# Mutations in a minibinder against a tail assembly chaperone

The binder covers a mostly helical surface of a tail assembly chaperone from an Alphaproteobacteria bacterium, where nonpolar side chains lie among basic and acidic ones. All structures and binding effects described here are computed predictions, not experimental findings.

Target sequence: MRASQFFSRQKHEEGIKVFLPLPNGTDTTEFVILQGRDSAAFRKAQAAYRDRKFAAAVGEKKESFDSELEGIKLTASAIKSWSLEEPFTQEAAVELLSNAPYLLDKLDEAMVDNSRFFPVEE

Starting binder, 80 residues: SKEEEKERMIERLISILLLLMPEEIKLAKVAAAAEEEEGNEEVERRKRRYEHRLELIGGDPIMSLIIGVVIGMIIALLAQ

Structure prediction before any mutation:
Amino acid sequence: MRASQFFSRQKHEEGIKVFLPLPNGTDTTEFVILQGRDSAAFRKAQAAYRDRKFAAAVGEKKESFDSELEGIKLTASAIKSWSLEEPFTQEAAVELLSNAPYLLDKLDEAMVDNSRFFPVEE
Amino acid sequence: SKEEEKERMIERLISILLLLMPEEIKLAKVAAAAEEEEGNEEVERRKRRYEHRLELIGGDPIMSLIIGVVIGMIIALLAQ
Repeated sequence: MRASQFFSRQKHEEGIKVFLPLPNGTDTTEFVILQGRDSAAFRKAQAAYRDRKFAAAVGEKKESFDSELEGIKLTASAIKSWSLEEPFTQEAAVELLSNAPYLLDKLDEAMVDNSRFFPVEE
Repeated sequence: SKEEEKERMIERLISILLLLMPEEIKLAKVAAAAEEEEGNEEVERRKRRYEHRLELIGGDPIMSLIIGVVIGMIIALLAQ
């Protein structure tokens, strides 16, 4: 077998399409392109998350590591683009996920399911 | 007194642990609630949410070392 057959990063960089249902569960054609955990963007965000958490723990008692917001930012960092009308920005993605926790949960679930990034041959 | 000083130090060390492990503490609370409220689907959804969150954050060897040192300091104080 060739070493390249074991490469995971390219598929994680390309990402997967994740469709966005409305809050009532109705399907839509809107989607995000969600990168995997081995993507460079996500790994950099993960390192930054850990650095900010460490800095807050050893700094003065003023806080402020908001674990909920920092988690939203972490997941948003894996979004590469979307179909929504608004221009894609990281700030817009954070706003969406902050106001739609069910979508945050959906994206988190998709990211931990590594098999979604490596579809089997049909 | 020496006993008061020891208790105060243990409280400070526990406070440091609580700052270092916020996601783990949230999962522990939800897991306890899931045991008390068996079959509650909302509680089970919250538990899965935090499990996925922890997996995405991943392991941090430096943070794990610091937590171990703090735990060791608490144990040493309690053994006095």

Each trial mutates the binder and compares it with the parent sequence, the best design up to that point.

## Trial 1: E3K/A34E/R49Y/G58A

In the binder, Arg49 forms a salt bridge with target Asp105, Gly58 grazes target Gln46 and Arg50, and Glu3 and Ala34 make no lasting contact. The predicted verdict on binding is strongly unfavorable, and the mutant is discarded.

The model cannot place it reliably on the target. Tyrosine cannot supply arginine's positive charge, which may contribute, but the four mutations cannot be separated.

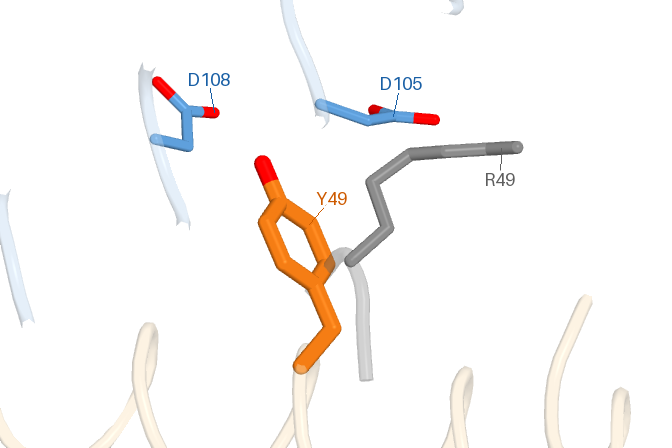
R49Y overlaid on the parent's pose near target Asp105 and Asp108, with the old side chain gray, the new one orange and target residues blue. Throughout, dashed lines are the polar contacts of just the one model drawn; the description keeps to bonds found in a majority of the models.

## Trial 2: E23K/L56M

Binder Glu23 brushes target Tyr49, Lys53 and Ser67. Leu56, on binder helix 2, sits in a pocket lined by target Arg37, Phe42, Asp108, Met111 and Val112. The model expects binding to fall sharply, so the parent stays.

No dependable binding arrangement emerges. Flexible methionine may fit the pocket poorly, and the new lysine may repel target Lys53.

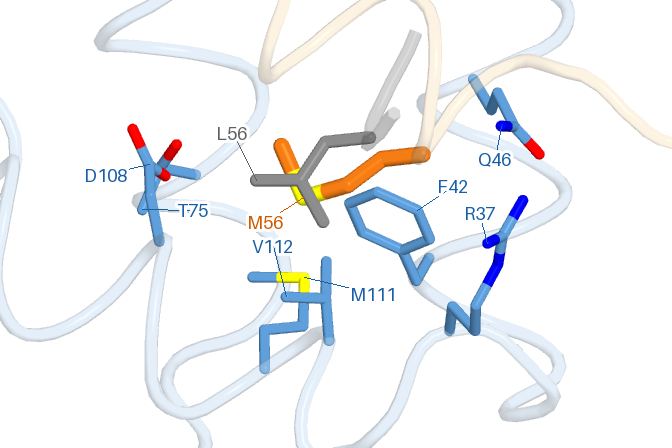
L56M with target Arg37, Phe42, Gln46, Thr75, Asp108, Met111 and Val112.

## Trial 3: E24R/E55Y/L56F/G58A

Binder Glu55 pairs with target Arg37, beside the pocket holding Leu56. Glu24 lightly contacts target Lys53, and Gly58 lies near target Gln46 and Arg50. In silico, the mutant looks like a major downgrade and is set aside.

Its position on the target is uncertain. Plausibly, adjacent aromatic rings crowd the pocket while removing a salt bridge.

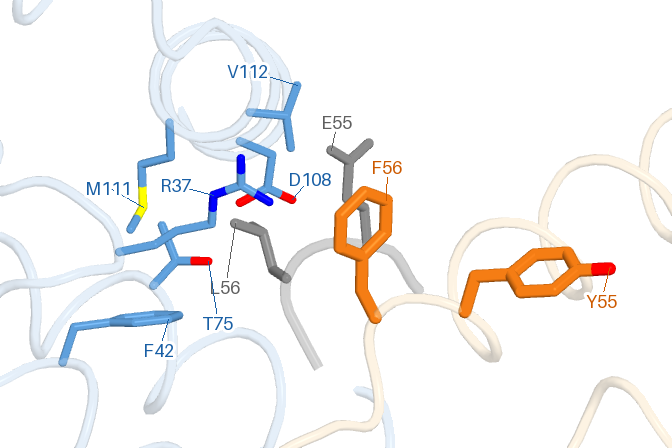
L56F/E55Y overlaid on the parent's pose, with target Arg37, Phe42, Met111 and Val112.

## Trial 4: G58V/I66M

These mutations replace the marginally engaged Gly58 and, on binder helix 3, Ile66, which rests against target Phe54. Predicted binding is about steady, and the parent is retained.

Met66 reaches target Arg50 as well as Phe54, while Val58 makes no persistent contact. Binder helix 1 gains packing, but binder Ile57 and Gly59 lose backbone hydrogen bonds to the target. These effects may cancel.

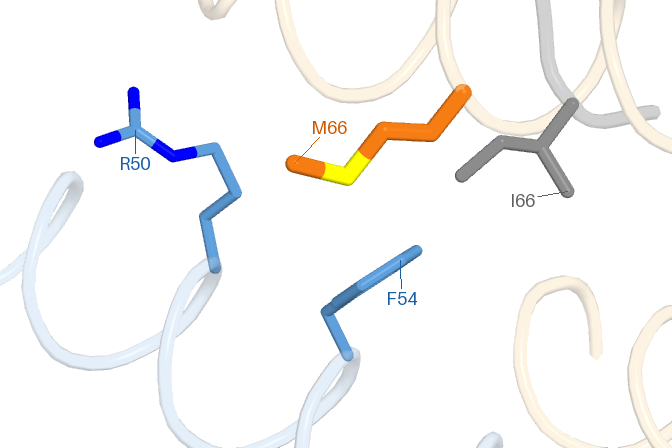
I66M with target Arg50 and Phe54.

## Trial 5: L19S

Leu19, on binder helix 1, has no consistent contact with the target. The serine mutant looks like an improvement in predicted binding and becomes the parent sequence.

Ser19 lies against target Ala57, binder Leu20 gains target Phe54, and binder Lys26 forms a salt bridge with target Glu68. The smaller side chain may let helix 1 settle closer.

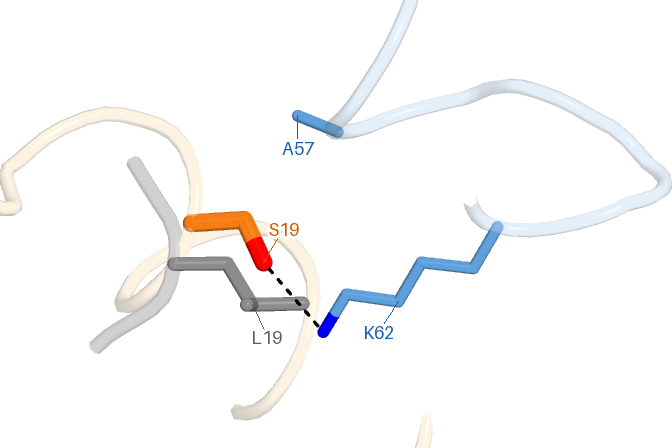
L19S with target Ala57 and Lys62.

## Trial 6: R46E/I57L/G58N/I62T

Binder Ile57 leans on target Tyr49, and its backbone hydrogen-bonds to target Gln46 and Arg50. The Gly58 backbone now also bonds to Arg50, while binder Arg46 and Ile62 are unengaged. With these mutations in place, the binder is predicted to outbind the parent, and all four carry forward.

Leu57 adds target Leu74, Asn58 skims target Gln46, and Glu46 stays unengaged. Target Arg50 loses its backbone partners but gains a hydrogen bond from binder Thr62 and a salt bridge from binder Asp60. This polar setting may suit the arginine better, though no mutation is isolated.

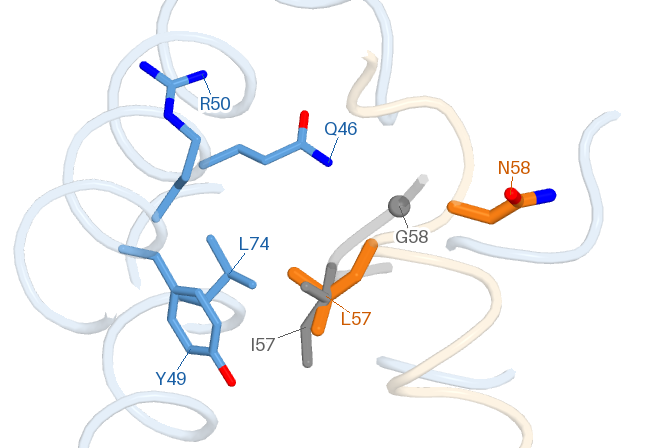
I57L/G58N with target Gln46, Tyr49, Arg50 and Leu74.

## Trial 7: R45P/L56V

Binder Arg45 makes glancing contact with target Asp105, and Leu56 occupies the pocket. The computed verdict on binding is strongly unfavorable, leaving the parent unchanged.

Pro45 loses its contact. Val56 touches target Phe42, Asp108 and Met111 but no longer Arg37 or Val112. Valine may be too short to span the pocket, and proline may distort helix 2.

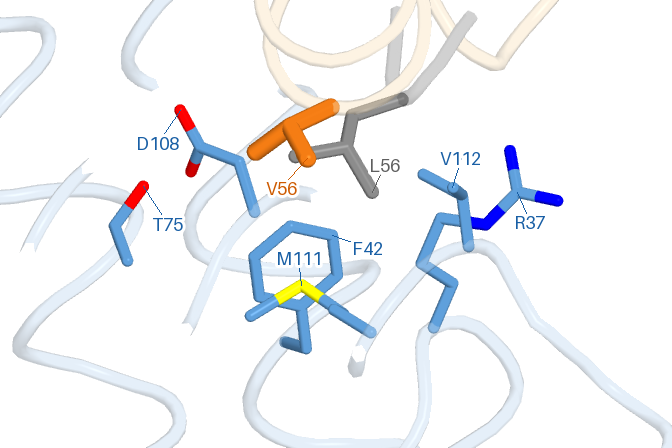
L56V with target Arg37, Phe42, Thr75, Asp108, Met111 and Val112.

## Trial 8: L56G/I66V

Both mutations shorten nonpolar binder residues: Leu56 in the pocket and Ile66 against target Phe54. The model expects binding to drop steeply, and neither is kept.

No trustworthy complex is obtained. Glycine would leave the pocket empty and favors helices poorly, a likelier cause than the small trim at position 66.

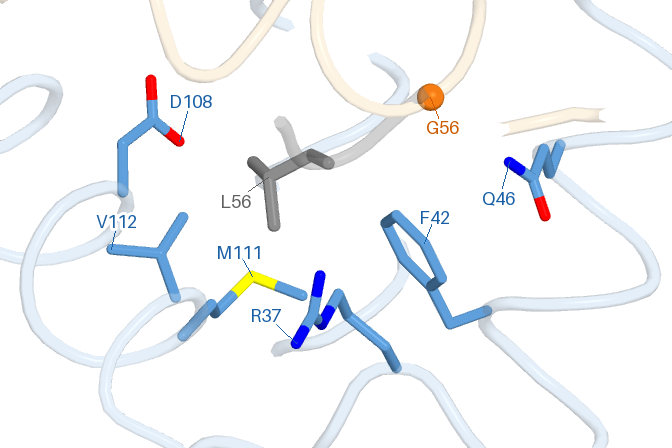
L56G overlaid on the parent's pose, with target Arg37, Phe42, Gln46, Asp108, Met111 and Val112.

## Trial 9: P22E/E23P

This pair shifts a proline one step along binder helix 1. Pro22 contacts target Lys53, Phe65 and Ser67, while Glu23 hydrogen-bonds to target Tyr49 and pairs with Lys53. Checked in silico, the mutant looks like an upgrade and becomes the parent sequence.

Glu22 only grazes target Ser67, and Pro23 target Lys53, so local contacts do not explain the gain. The shift may reseat the binder, since its His52 and Arg53 gain packing against target Asp108.

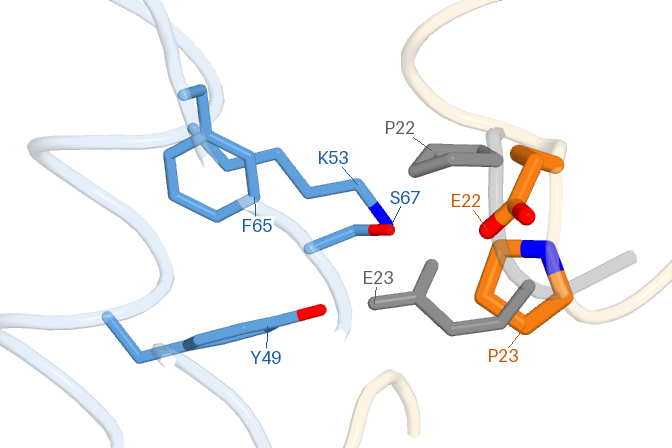
P22E/E23P with target Tyr49, Lys53, Phe65 and Ser67.

## Trial 10: E55S

Binder Glu55 forms a salt bridge with target Arg37 and lies against target Val112. With serine, predicted binding is lower, so glutamate stays.

Ser55 hydrogen-bonds to Arg37 but offers no charge and loses Val112. The salt bridge from binder Arg49 to target Asp105 also disappears. This single mutation suggests that a hydrogen bond does not replace glutamate's charge and reach.

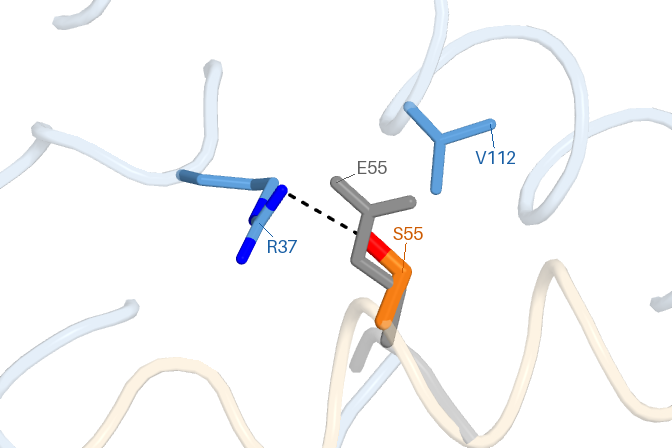
E55S with target Arg37 and Val112.

## Trial 11: R49A

Binder Arg49 both contacts target Asp105 and balances its charge. The alanine mutant looks like a step backward in modelled binding and is dropped.

Ala49 still touches Asp105, but the salt bridge is gone. Charge pairing therefore appears to matter beyond simple contact, consistent with the earlier mutant containing R49Y.

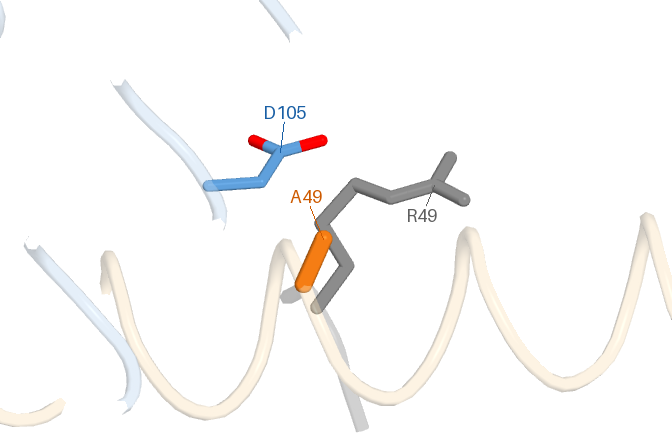
R49A with target Asp105.

## Trial 12: E22D/L56M

Binder Glu22 is only loosely in touch with target Ser67, whereas Leu56 spans the pocket. With both mutations in place, the binder is predicted to fall far short of the parent, which stands.

Asp22 remains peripheral. Met56 loses target Arg37 and Val112, and binder Glu55 loses its salt bridge. Both mutants containing L56M fare badly, implicating methionine's unbranched shape, although it is never tested alone.

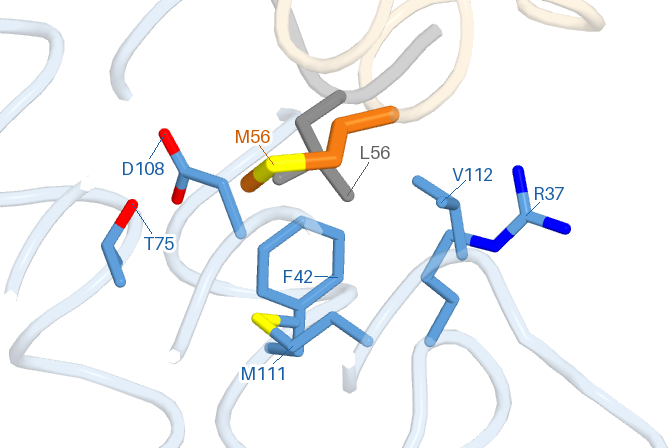
L56M with target Arg37, Phe42, Thr75, Asp108, Met111 and Val112.

## Trial 13: H52R/R53N

Binder His52 lies against target Asp108, Glu109 and Val112. Binder Arg53 hydrogen-bonds to target Thr75 and the Gly71 backbone, and forms a salt bridge with Asp108. The predicted verdict on binding is strongly unfavorable, and both original residues remain.

Arg52 keeps Glu109 and Val112, but Asn53 holds no stable contact. Short, neutral asparagine probably cannot replace arginine's network, and a positive charge next door does not compensate.

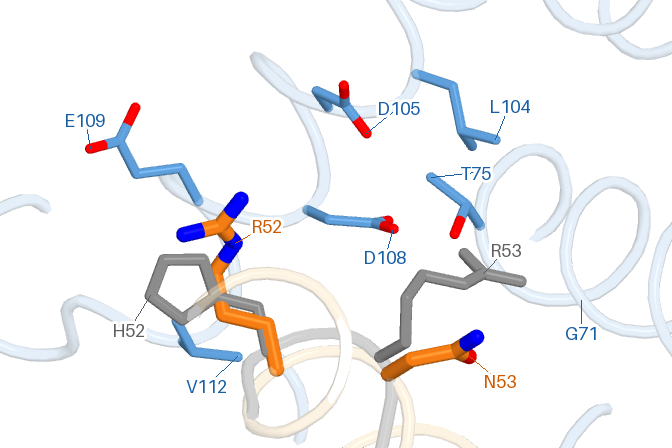
H52R/R53N with target Gly71, Thr75, Leu104, Asp105, Asp108, Glu109 and Val112.

## Trial 14: L20M/D60E

Binder Leu20 nestles against target Lys53, Phe54 and Ala57. Asp60, in a binder loop, touches target Gln46 and pairs with Arg50. The model expects binding to fall, and the parent is kept.

Met20 and Glu60 preserve these interactions, so the contacts offer little explanation. The longer, more flexible side chains may cost more to hold in place.

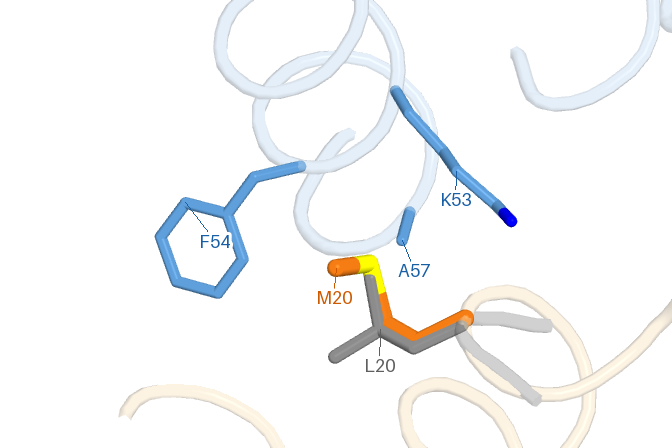
L20M with target Lys53, Phe54 and Ala57.

## Trial 15: M63L

Met63, on binder helix 3, rests against target Arg50. In silico, the leucine mutant looks like a downgrade and is not adopted.

Leu63 keeps that contact, while binder Asn58 loses a hydrogen bond to target Lys53. Branching may shift neighboring residues, but the cause is unclear.

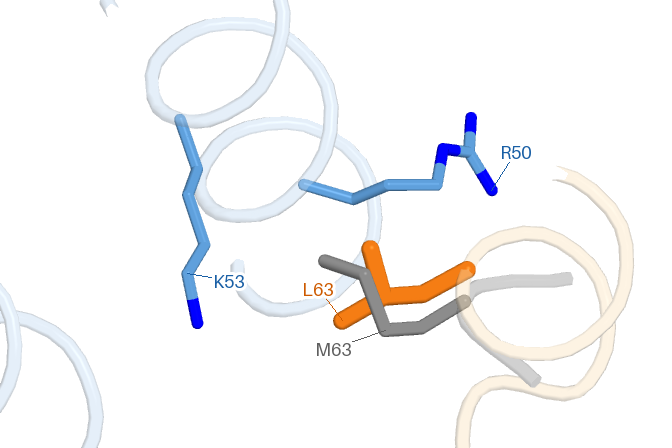
M63L with target Arg50 and Lys53.

## Trial 16: H52N/L56I

Binder His52 meets target Asp108, Glu109 and Val112 at the rim of the pocket that holds Leu56. Predicted binding is higher, and the mutant becomes the parent sequence.

Asn52 gives up Glu109. Ile56 keeps leucine's packing partners and adds target Leu74, although its backbone hydrogen bond to target Gln46 is lost. Isoleucine may fit better by retaining leucine's volume in a different shape, but H52N could share the credit.

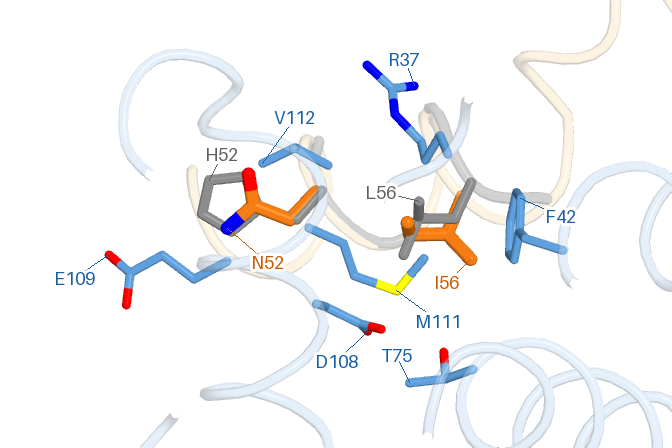
L56I/H52N with target Arg37, Phe42, Thr75, Asp108, Glu109, Met111 and Val112.

## Trial 17: N52R/L57V

Binder Asn52 contacts target Asp108 and Val112, and Leu57 contacts target Tyr49 and Gly71. The mutant looks like a step backward in predicted binding, so the parent holds.

Arg52 reaches target Glu109 without forming a salt bridge. Val57 trades Gly71 for target Leu74, and binder Ile56 loses target Arg37. Either a bulkier rim residue or the shorter valine could unsettle the pocket.

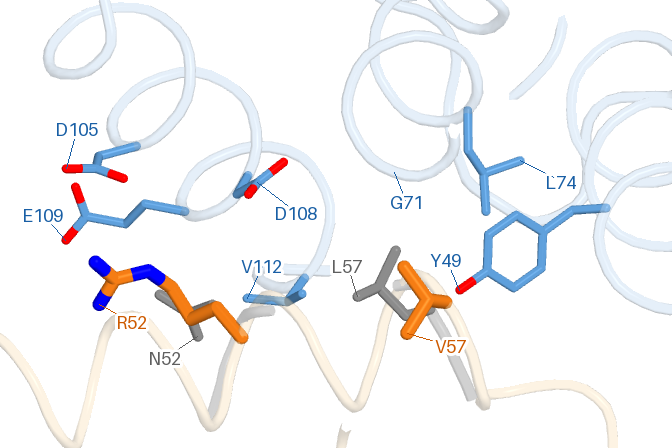
N52R/L57V with target Tyr49, Gly71, Leu74, Asp105, Asp108, Glu109 and Val112.

## Trial 18: L20Q/E55Q

Binder Leu20 covers target Lys53, Phe54 and Ala57, while Glu55 pairs with target Arg37. With glutamine at both positions, the binder is predicted to underperform the parent by a wide margin, and the pair is rejected.

Gln20 adds a hydrogen bond to the Lys53 backbone, but it and binder Ser19 lose target Ala57. Gln55 forfeits the salt bridge, as serine does. Lost nonpolar packing and lost charge probably compound each other.

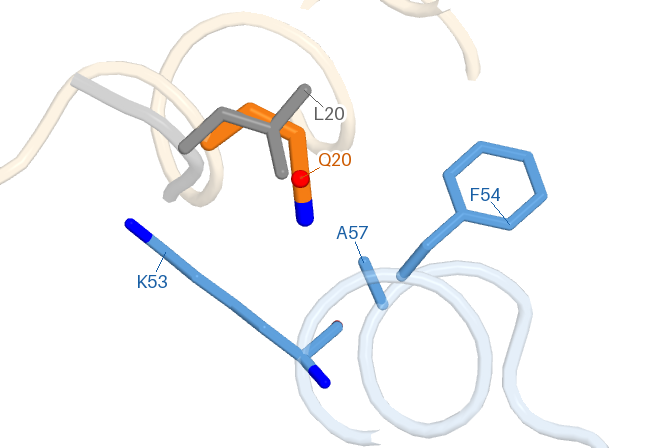
L20Q with target Lys53, Phe54 and Ala57.

## The resulting design

The best design overall comes from trial 16 and carries L19S/P22E/E23P/R46E/H52N/L56I/I57L/G58N/I62T. It is predicted to bind far better than the starting binder, and its interface is modelled with confidence.

Final binder: SKEEEKERMIERLISILLSLMEPEIKLAKVAAAAEEEEGNEEVEREKRRYENRLEILNGDPTMSLIIGVVIGMIIALLAQ

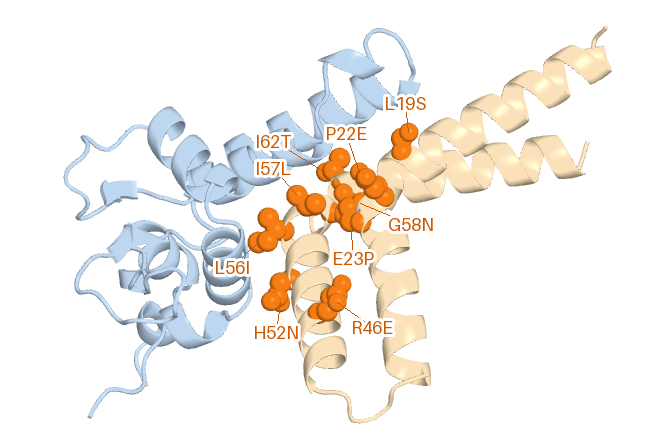
The final complex, with the target pale blue, the binder pale orange and side chains that differ from the start as orange spheres.

## What the target wants from a binder

The predictions favor a branched, leucine-sized side chain at binder position 56, in the pocket around target Phe42, Leu74, Met111 and Val112. The best design uses isoleucine there, with leucine at 57 against target Tyr49. Complementary charges surround this core: binder Arg49 for target Asp105, Arg53 for target Asp108, Glu55 for target Arg37, and Asp60 for target Arg50.

Along target Lys53, Phe54 and Ala57, the predictions favor binder Leu20 with a small serine at 19, and the nearby proline at 23 rather than 22. Binder Thr62, Met63 and Ile66 cover target Arg50, with Ile66 also reaching Phe54.

The predictions argue against neutralizing binder positions 49, 53 or 55, and against leucine at 63. Mutants with glycine, valine, methionine or phenylalanine at 56, arginine at 52, or methionine or glutamine at 20 also fare worse, although each of these is tested only alongside other mutations.